The surface this nanobody covers is mostly helical, with a hydrophobic patch of phenylalanine, valine, leucine and methionine beside a stretch of acidic side chains. It belongs to a DUF3791 domain-containing protein from Bacteroidales.

Target sequence: MSRTEKSKLDFTVALIAEFASAYKLKQKQAFNYLNRFKGIQFLHKHYEVLHTQSFEDVIESLVMVCRNNGGQLA

Starting nanobody: EVQLVESGGGVVQPGGSLRLSCAASGFAISEKIMAWYRQAAGIERELIASIFRSGITHYVDSVKGRFTISRDNSENTMYLQMNSLRAEDTGLYYCARKDVLPGGNDYWGQGTLVTVSS

Folding the sequences together gives this model.
């Protein structure tokens, strides 16, 4: 695993944990939701911009992306 | 007081273009997630495009490649450029300021009507 791939993974794991905390979900539930509704894909696609943003900003973006892809988390 | 005022709606032929504006007051548009929704008669509002604080944009599949969301932070105004319009794009278009974290509230404009017909 390259240094860049490790950094993206670490960022993704941290975001899953913060998302889970913000919505009072277990981490497995948060991962399954974010993965199903293309949130993980979004994180990886835009890593270069997103990793410079606050976690709060990134979480808000993930919620909207998931909603655009059929997510129902209110 | 937070206000969102949409404008630019109208009647256009299929294949035509239209640009909607959302003038915001009471907050800086660059500091919030902004979105466009549309509502056809008898249907719930649907999210169609978002612009995030970072400037990243996201679209539903049905409008990708045809619609472009943008903002002008110095004018505190968000836009939706709609090209290659189809009859199914007919509806009320709303701009929204989204606060999607728990306990947050959304703010909505009054809507602007877009009619695509021959």
């Amino acid at each position: 695993m390259s240094r860049t791939e490790k950094s993206k993974l670490d960022f993704t794991v941290a975001l899953i944990a913060e998302f889970a905390s913000a919505y009072k979900l277990k981490q497995k539930q948060a991962f399954n939701y974010l993965n199903r509704f293309k949130g993980i894909q979004f994180l990886h696609k835009h890593y270069e911009v997103l990793h410079t943003q606050s976690f709060e900003d990134v979480i808000e973006s993930l919620v909207m992306v998931c909603r655009n892809n059929g997510g129902q988390l209110a | 007081e937070v206000q969102l005022v949409e404008s630019g709606g109208g009647v256009v032929q299929p294949g035509g273009s239209l640009r909607l504006s959302c003038a915001a007051s009471g907050f800086a548009i660059s500091e919030k997630i902004m979105a466009w929704y549309r509502q056809a008669a008898g249907i719930e509002r649907e999210l169609i495009a978002s612009i995030f604080r970072s400037g990243i944009t996201h679209y539903v599949d049905s409008v990708k490649g045809r619609f472009t969301i943008s903002r002008d932070n110095s004018e505190n105004t968000m836009y939706l450029q709609m090209n290659s319009l189809r009859a199914e794009d007919t509806g009320l278009y709303y701009c929204a300021r989204k606060d999607v974290l728990p306990g947050g509230n959304d703010y909505w404009g009054q809507g602007t009507l877009v009619t695509v017909s021959s």

Residues are numbered sequentially along each chain rather than by an antibody scheme, and all edits are to the binder. Every structure and outcome here is a model's prediction, untested by experiment. Each variant is made from, and compared with, the best design so far, called the incumbent.

## Variant 1: Pro102

Q: Lysine goes in place of Pro102, a CDR3 residue resting against target Tyr23. If I order this variant, should I expect better or worse binding?

A: Worse; predicted binding drops. No reliable bound structure emerges, so the lysine's contacts are unknown. Proline may help steady the loop in this particular design, which remains the incumbent.

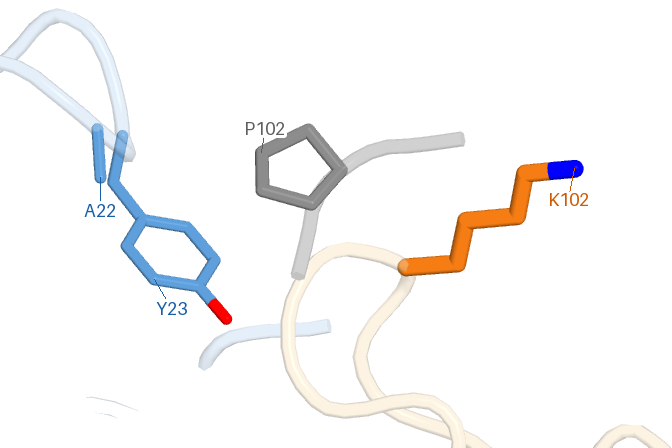
Lysine (orange) in place of Pro102 (gray), overlaid on the incumbent's pose, with target Ala22 and Tyr23 (blue). Dashes in these pictures mark polar contacts in a single prediction; the text counts only contacts that most of the models share.

## Variant 2: Ala35 and Phe52

Q: Take glutamate in place of Ala35, which grazes target Met64, and isoleucine in place of Phe52, which lies against target Phe42, Ser61, Met64 and Val65. Does predicted binding drop?

A: Yes, it drops, and the binder's placement becomes uncertain. Losing the broad CDR2 ring could loosen packing, and a CDR1 charge beside methionine could be costly to bury.

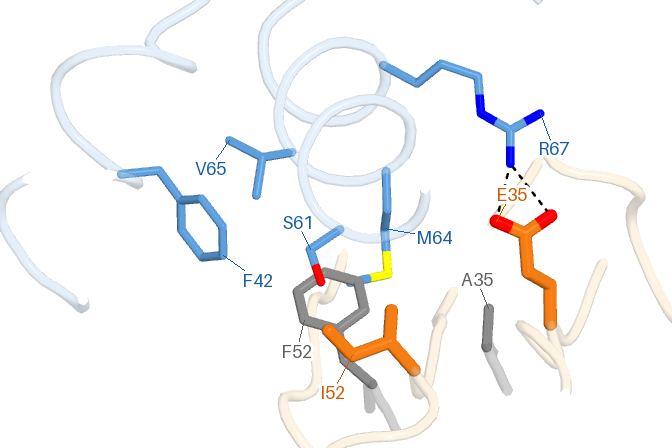
Glutamate and isoleucine in place of Ala35 and Phe52, with target Phe42, Ser61, Met64 and Val65.

## Variant 3: Lys98 and Val100

Q: In CDR3, Lys98 touches target Met64 and sits near the like-charged Arg67. Binder Val100 meets target Glu60, Val63, Met64 and Arg67, with a backbone hydrogen bond to Tyr23. Do phenylalanine in place of Lys98 and tyrosine in place of Val100 leave predicted binding unchanged?

A: No, computed binding goes down, with no dependable pose. Two aromatic rings may crowd this stretch, outweighing any relief from charge repulsion.

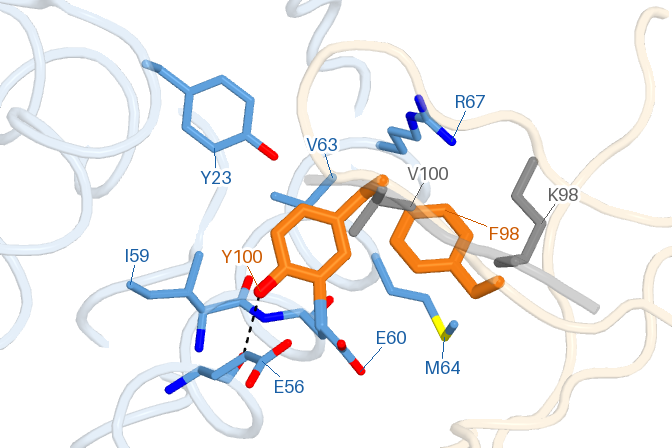
Phenylalanine and tyrosine in place of Lys98 and Val100, with target Tyr23, Glu60, Val63, Met64 and Arg67.

## Variant 4: Ile56 and His58

Q: In CDR2, Ile56 nestles among target Phe42, His46, Val49 and Leu50, while binder His58 touches target Val65 and hydrogen-bonds to Asn68. With valine in place of each, is binding predicted to be less or more avid?

A: Less avid, by prediction, and the complex is poorly defined. Valine is shorter than either residue and its side chain cannot hydrogen-bond, so either edit could be responsible.

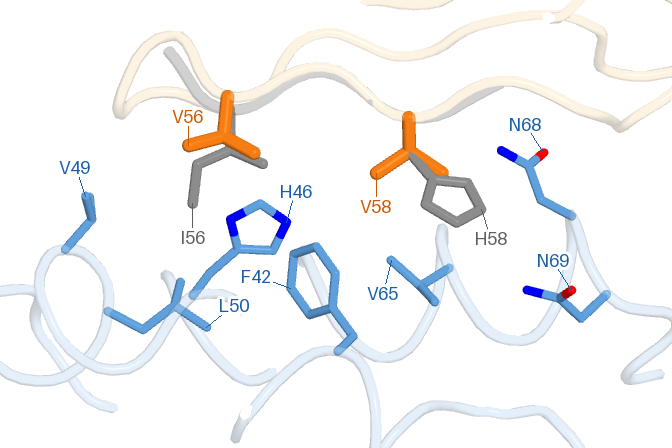
Valines in place of Ile56 and His58, overlaid on the incumbent's pose, with target Phe42, His46, Val49 and Asn68.

## Variant 5: Leu101

Q: Leu101 in CDR3 leans on target Glu56, Ile59 and Glu60. Would weaker binding be expected with phenylalanine in its place?

A: Yes, weaker binding is predicted, and no convincing arrangement is found. Both side chains are hydrophobic, so the likely difficulty is the size or shape of the rigid ring.

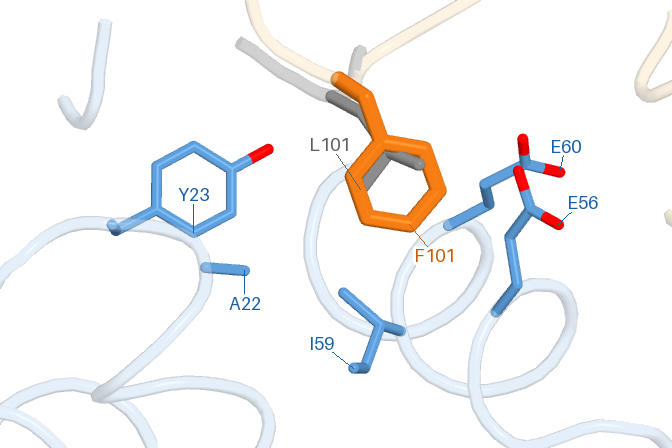
Phenylalanine in place of Leu101, with target Tyr23, Glu56, Ile59 and Glu60.

## Variant 6: Ser50 and Pro102

Q: Suppose I order arginine in place of Ser50, a CDR2 residue brushing target Met64, with methionine in place of Pro102, which contacts target Tyr23. Is predicted binding better or worse?

A: Worse; modelled binding falls, leaving the new contacts unresolved. Arginine may be too large for the serine's space, though the methionine could also contribute.

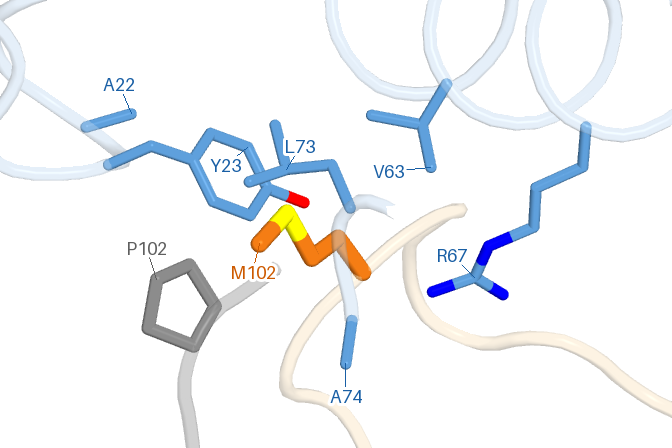
Methionine in place of Pro102, overlaid on the incumbent's pose, with target Tyr23, Val63 and Arg67.

## Variant 7: Ser50 and Arg53

Q: Judge alanine in place of Ser50, at the edge of target Met64, with lysine in place of Arg53, which forms salt bridges to target Asp57 and Glu60. Does predicted binding drop?

A: No, it climbs, and this becomes the incumbent. Alanine still only grazes the methionine, lysine keeps the salt bridges, and binder Lys98 no longer sits close to target Arg67. Reduced repulsion or a less polar neighbour for the methionine may help, but neither edit can be credited alone.

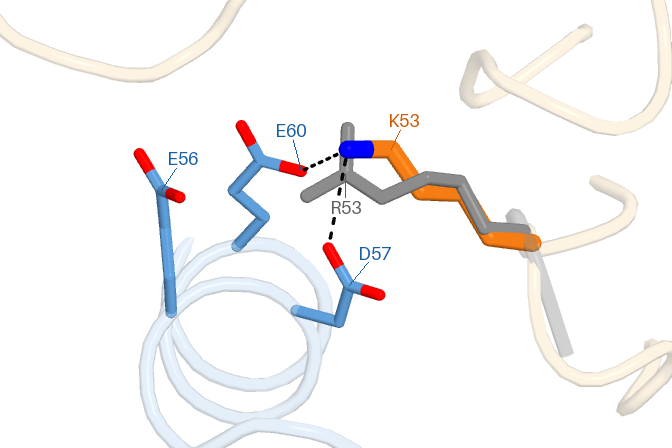
Lysine in place of Arg53, with target Glu56, Asp57 and Glu60.

## Variant 8: Ala50 and Ile56

Q: Tryptophan goes in place of Ala50, which just reaches target Met64, and valine in place of Ile56, which contacts target Phe42, His46, Val49 and Leu50. Is modelled binding unchanged?

A: No, predicted binding goes down sharply, without a trustworthy pose. Tryptophan plausibly overfills a small space, while valine trims hydrophobic packing.

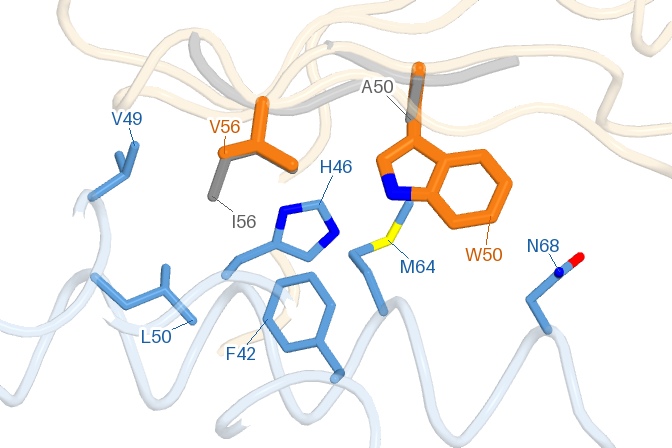
Tryptophan and valine in place of Ala50 and Ile56, with target Phe42, His46, Leu50 and Met64.

## Variant 9: Lys53 and His58

Q: Binder Lys53 pairs with target Asp57 and Glu60, and binder His58 hydrogen-bonds to target Asn68. With proline in place of Lys53 and glycine in place of His58, is binding expected to be less or more avid?

A: Far less avid in the model, which cannot settle on a complex. Neither replacement can supply those side-chain interactions, and both may disturb the CDR2 backbone.

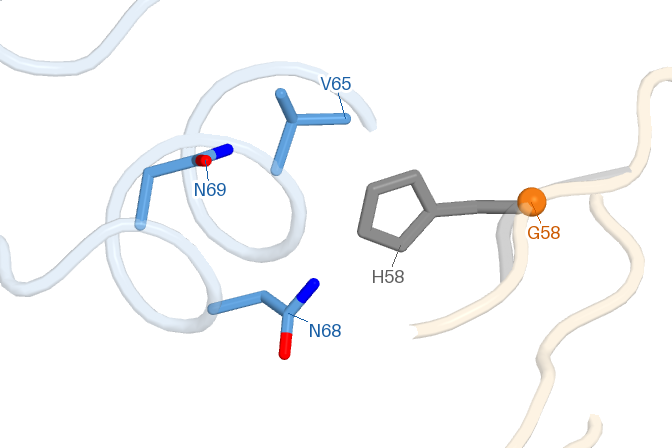
Glycine in place of His58, overlaid on the incumbent's pose, with target Val65, Asn68 and Asn69.

## Variant 10: Asn105

Q: Asn105 in CDR3 makes no lasting contact with the target. Would weaker binding be expected with tyrosine in its place?

A: Yes, much weaker binding is predicted, and the pose becomes unreliable. The contacts do not explain this; an effect on the loop's shape is one possibility.

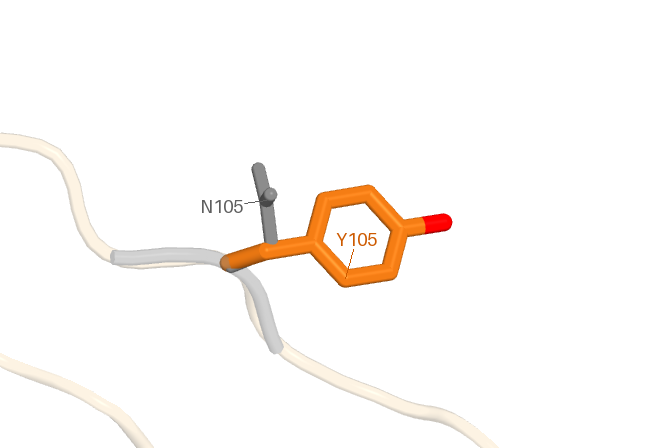
Tyrosine in place of Asn105, with no target residue near enough to draw.

## Variant 11: Lys53 and Pro102

Q: I am considering serine in place of Lys53, the partner of target Asp57 and Glu60, and glycine in place of Pro102, which rests on target Tyr23. Should I expect better or worse binding?

A: Much worse; predicted binding plunges, and no clear binding mode remains. Serine cannot form salt bridges, and glycine may slacken CDR3.

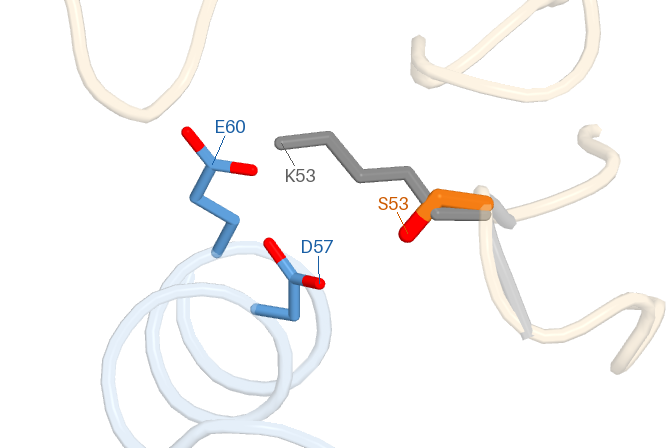
Serine in place of Lys53, overlaid on the incumbent's pose, with target Asp57 and Glu60.

## Variant 12: Ile33 and Val100

Q: Consider aspartate in place of Ile33, a CDR1 residue against target Glu60 and Met64, with leucine in place of Val100, now against target Glu60 and Val63. Does computed binding drop?

A: Yes, it drops, and the new side chains cannot be placed with confidence. The target's glutamate probably repels aspartate, and leucine may fit less neatly than valine.

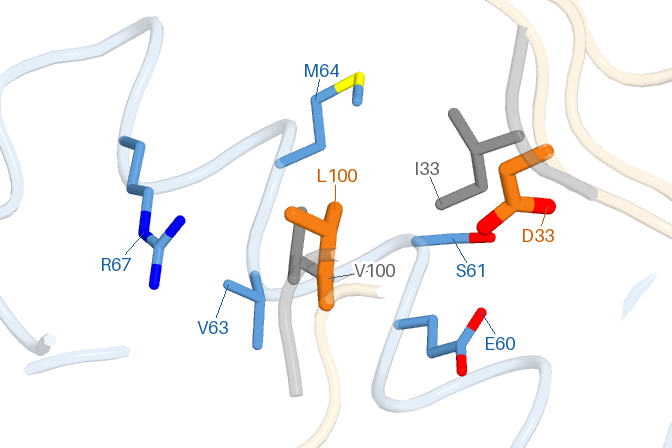
Aspartate and leucine in place of Ile33 and Val100, with target Glu60, Val63 and Met64.

## Variant 13: His58

Q: Binder His58 lies against target Asn68 and hydrogen-bonds to it. Does glutamate in its place leave computed binding unchanged?

A: No, predicted binding goes up, and the edit is carried forward. Glutamate switches partners, touching target Phe42 and hydrogen-bonding to target His46. Binder Leu47 loses contact with target Met64, and binder Asp99 is no longer near the like-charged target Glu60. The carboxylate is a good hydrogen-bond acceptor, and probably helps secure CDR2 beside the hydrophobic patch.

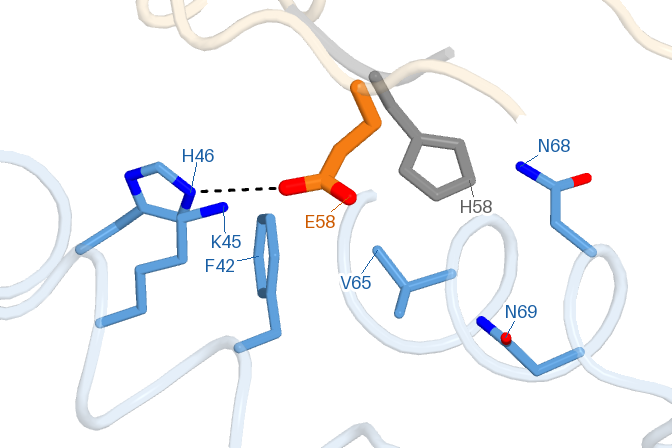
Glutamate in place of His58, with target Phe42, Lys45, His46 and Asn68.

## Variant 14: Phe52 and Ser54

Q: Leucine goes in place of Phe52, which covers target Phe42, Ser61, Met64 and Val65, and arginine in place of Ser54, which touches target Gln53. Is this variant expected to bind less or more avidly than the incumbent?

A: Far less avidly, by prediction, with no well-defined complex. Leucine may not fill the ring's space, and arginine may be too bulky for the serine's position.

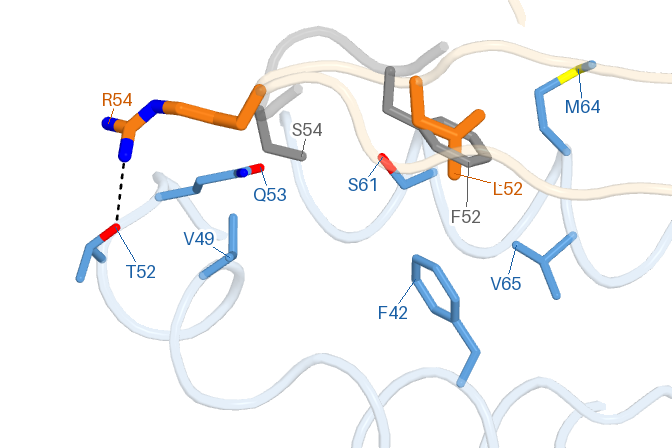
Leucine and arginine in place of Phe52 and Ser54, with target Phe42, Gln53, Met64 and Val65.

## Variant 15: Ala28 and Pro102

Q: Ala28 in CDR1 has no persistent target contact, and binder Pro102 now only skims target Tyr23. Would weaker binding be expected with threonine in place of Ala28 and lysine in place of Pro102?

A: No; better binding is predicted, and both edits join the incumbent. Neither new residue engages the target steadily, so contacts leave the gain unexplained. The same lysine fares worse in the starting design. Proline may matter less now that its contact has faded, or threonine may supply the benefit.

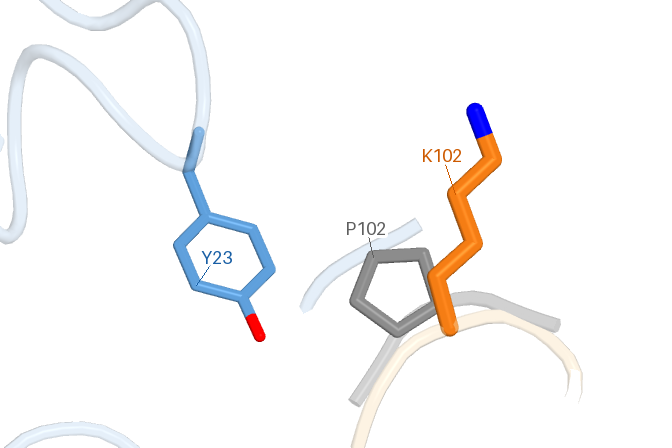
Lysine in place of Pro102, with target Tyr23.

## Variant 16: Ser54 and Leu101

Q: Say I order alanine in place of Ser54, which touches target Gln53, and valine in place of Leu101, which now leans on target Glu60. Is predicted binding better or worse?

A: Worse; modelled binding drops. Alanine keeps the serine's contact, but valine scarcely reaches target Glu60. Binder Ile33 also loses that glutamate, and binder Val100 loses a backbone hydrogen bond to target Arg67. This suggests that the shorter valine loosens neighbouring contacts, although it is not tested alone.

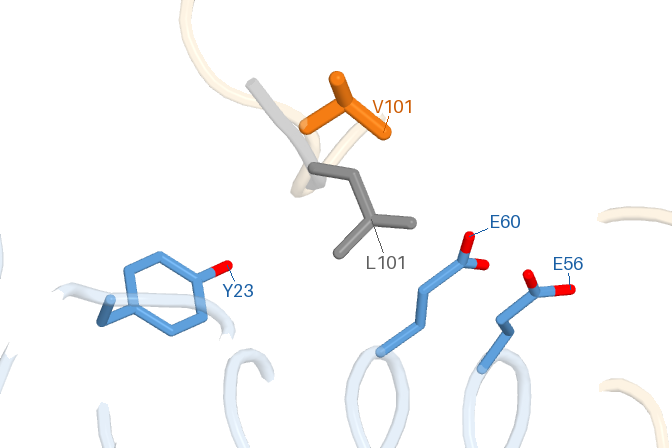
Valine in place of Leu101, with target Tyr23, Glu56 and Glu60.

## Variant 17: Phe52 and Ile56

Q: Binder Phe52 and Ile56 share target Phe42; the former also meets target Ser61, Met64 and Val65, the latter His46, Val49 and Leu50. Judge methionine in place of Phe52 and aspartate in place of Ile56: does predicted binding drop?

A: Yes, steeply, and no credible pose is found. Burying a charge among hydrophobic residues is probably costly, and flexible methionine may substitute poorly for a flat ring.

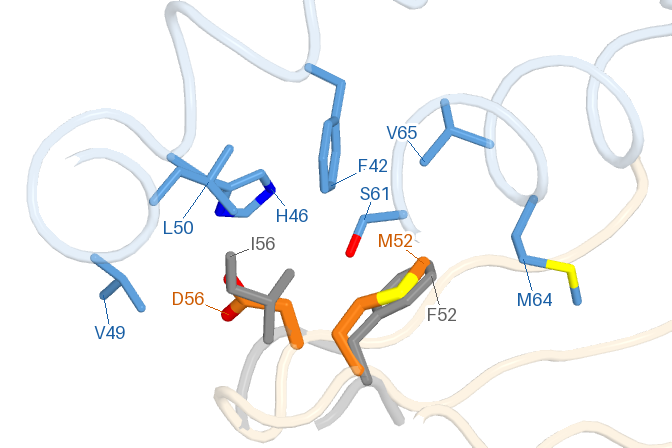
Methionine and aspartate in place of Phe52 and Ile56, with target Phe42, Val49, Leu50 and Met64.

## Variant 18: Phe52 and Lys53

Q: Glutamine goes in place of Phe52, seated on target Phe42, Ser61, Met64 and Val65, and tyrosine in place of Lys53, paired with target Asp57 and Glu60. Is predicted binding unchanged?

A: No, computed binding falls a long way, and the bound geometry is uncertain. The likely cause is giving up hydrophobic packing and charge pairing together.

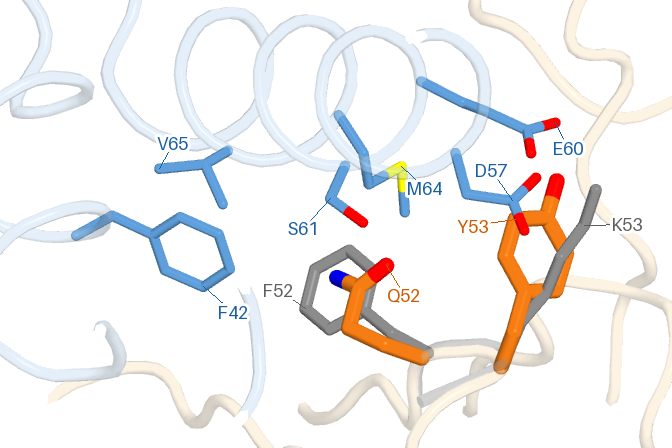
Glutamine and tyrosine in place of Phe52 and Lys53, overlaid on the incumbent's pose, with target Phe42, Asp57, Glu60 and Met64.

## What the target wants

The best design is variant 15, predicted to bind far better than the start. It carries threonine in place of Ala28, alanine in place of Ser50, lysine in place of Arg53, glutamate in place of His58 and lysine in place of Pro102.

Final nanobody: EVQLVESGGGVVQPGGSLRLSCAASGFTISEKIMAWYRQAAGIERELIAAIFKSGITEYVDSVKGRFTISRDNSENTMYLQMNSLRAEDTGLYYCARKDVLKGGNDYWGQGTLVTVSS

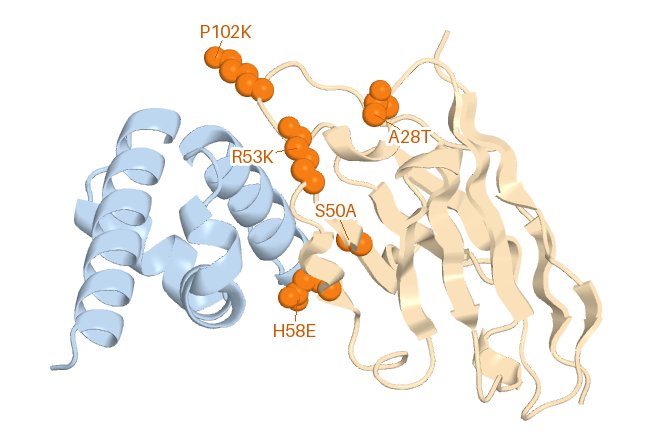
The final complex, with the target pale blue, the binder pale orange and side chains that differ from the start as orange spheres.

The predictions favor a CDR2 with a hydrophobic centre and well-matched polar neighbours. The binder's aromatic Phe52 and branched Ile56 cover the patch around target Phe42, and every variant replacing either fares worse, though always with a second edit present. A positive side chain at binder position 53 pairs with target Asp57 and Glu60. Glutamate at binder position 58, which hydrogen-bonds to target His46, is the only gain traced to a single edit.

Around target Glu60, Val63 and Met64, the predictions favor medium-sized aliphatic residues: binder Ile33, Val100 and Leu101. Binder Leu47, Ser54 and Lys98 complete the interface against target Asn68, Gln53 and Met64, respectively.

They disfavor bulk at binder position 50, acids at 33 or 56, aromatic rings at 98, 100 or 101, and loss of the charge at 53, although most of this evidence comes from paired edits. They also warn against assuming that a residue without target contacts is free to change, since tyrosine in place of binder Asn105 alone brings a large predicted loss.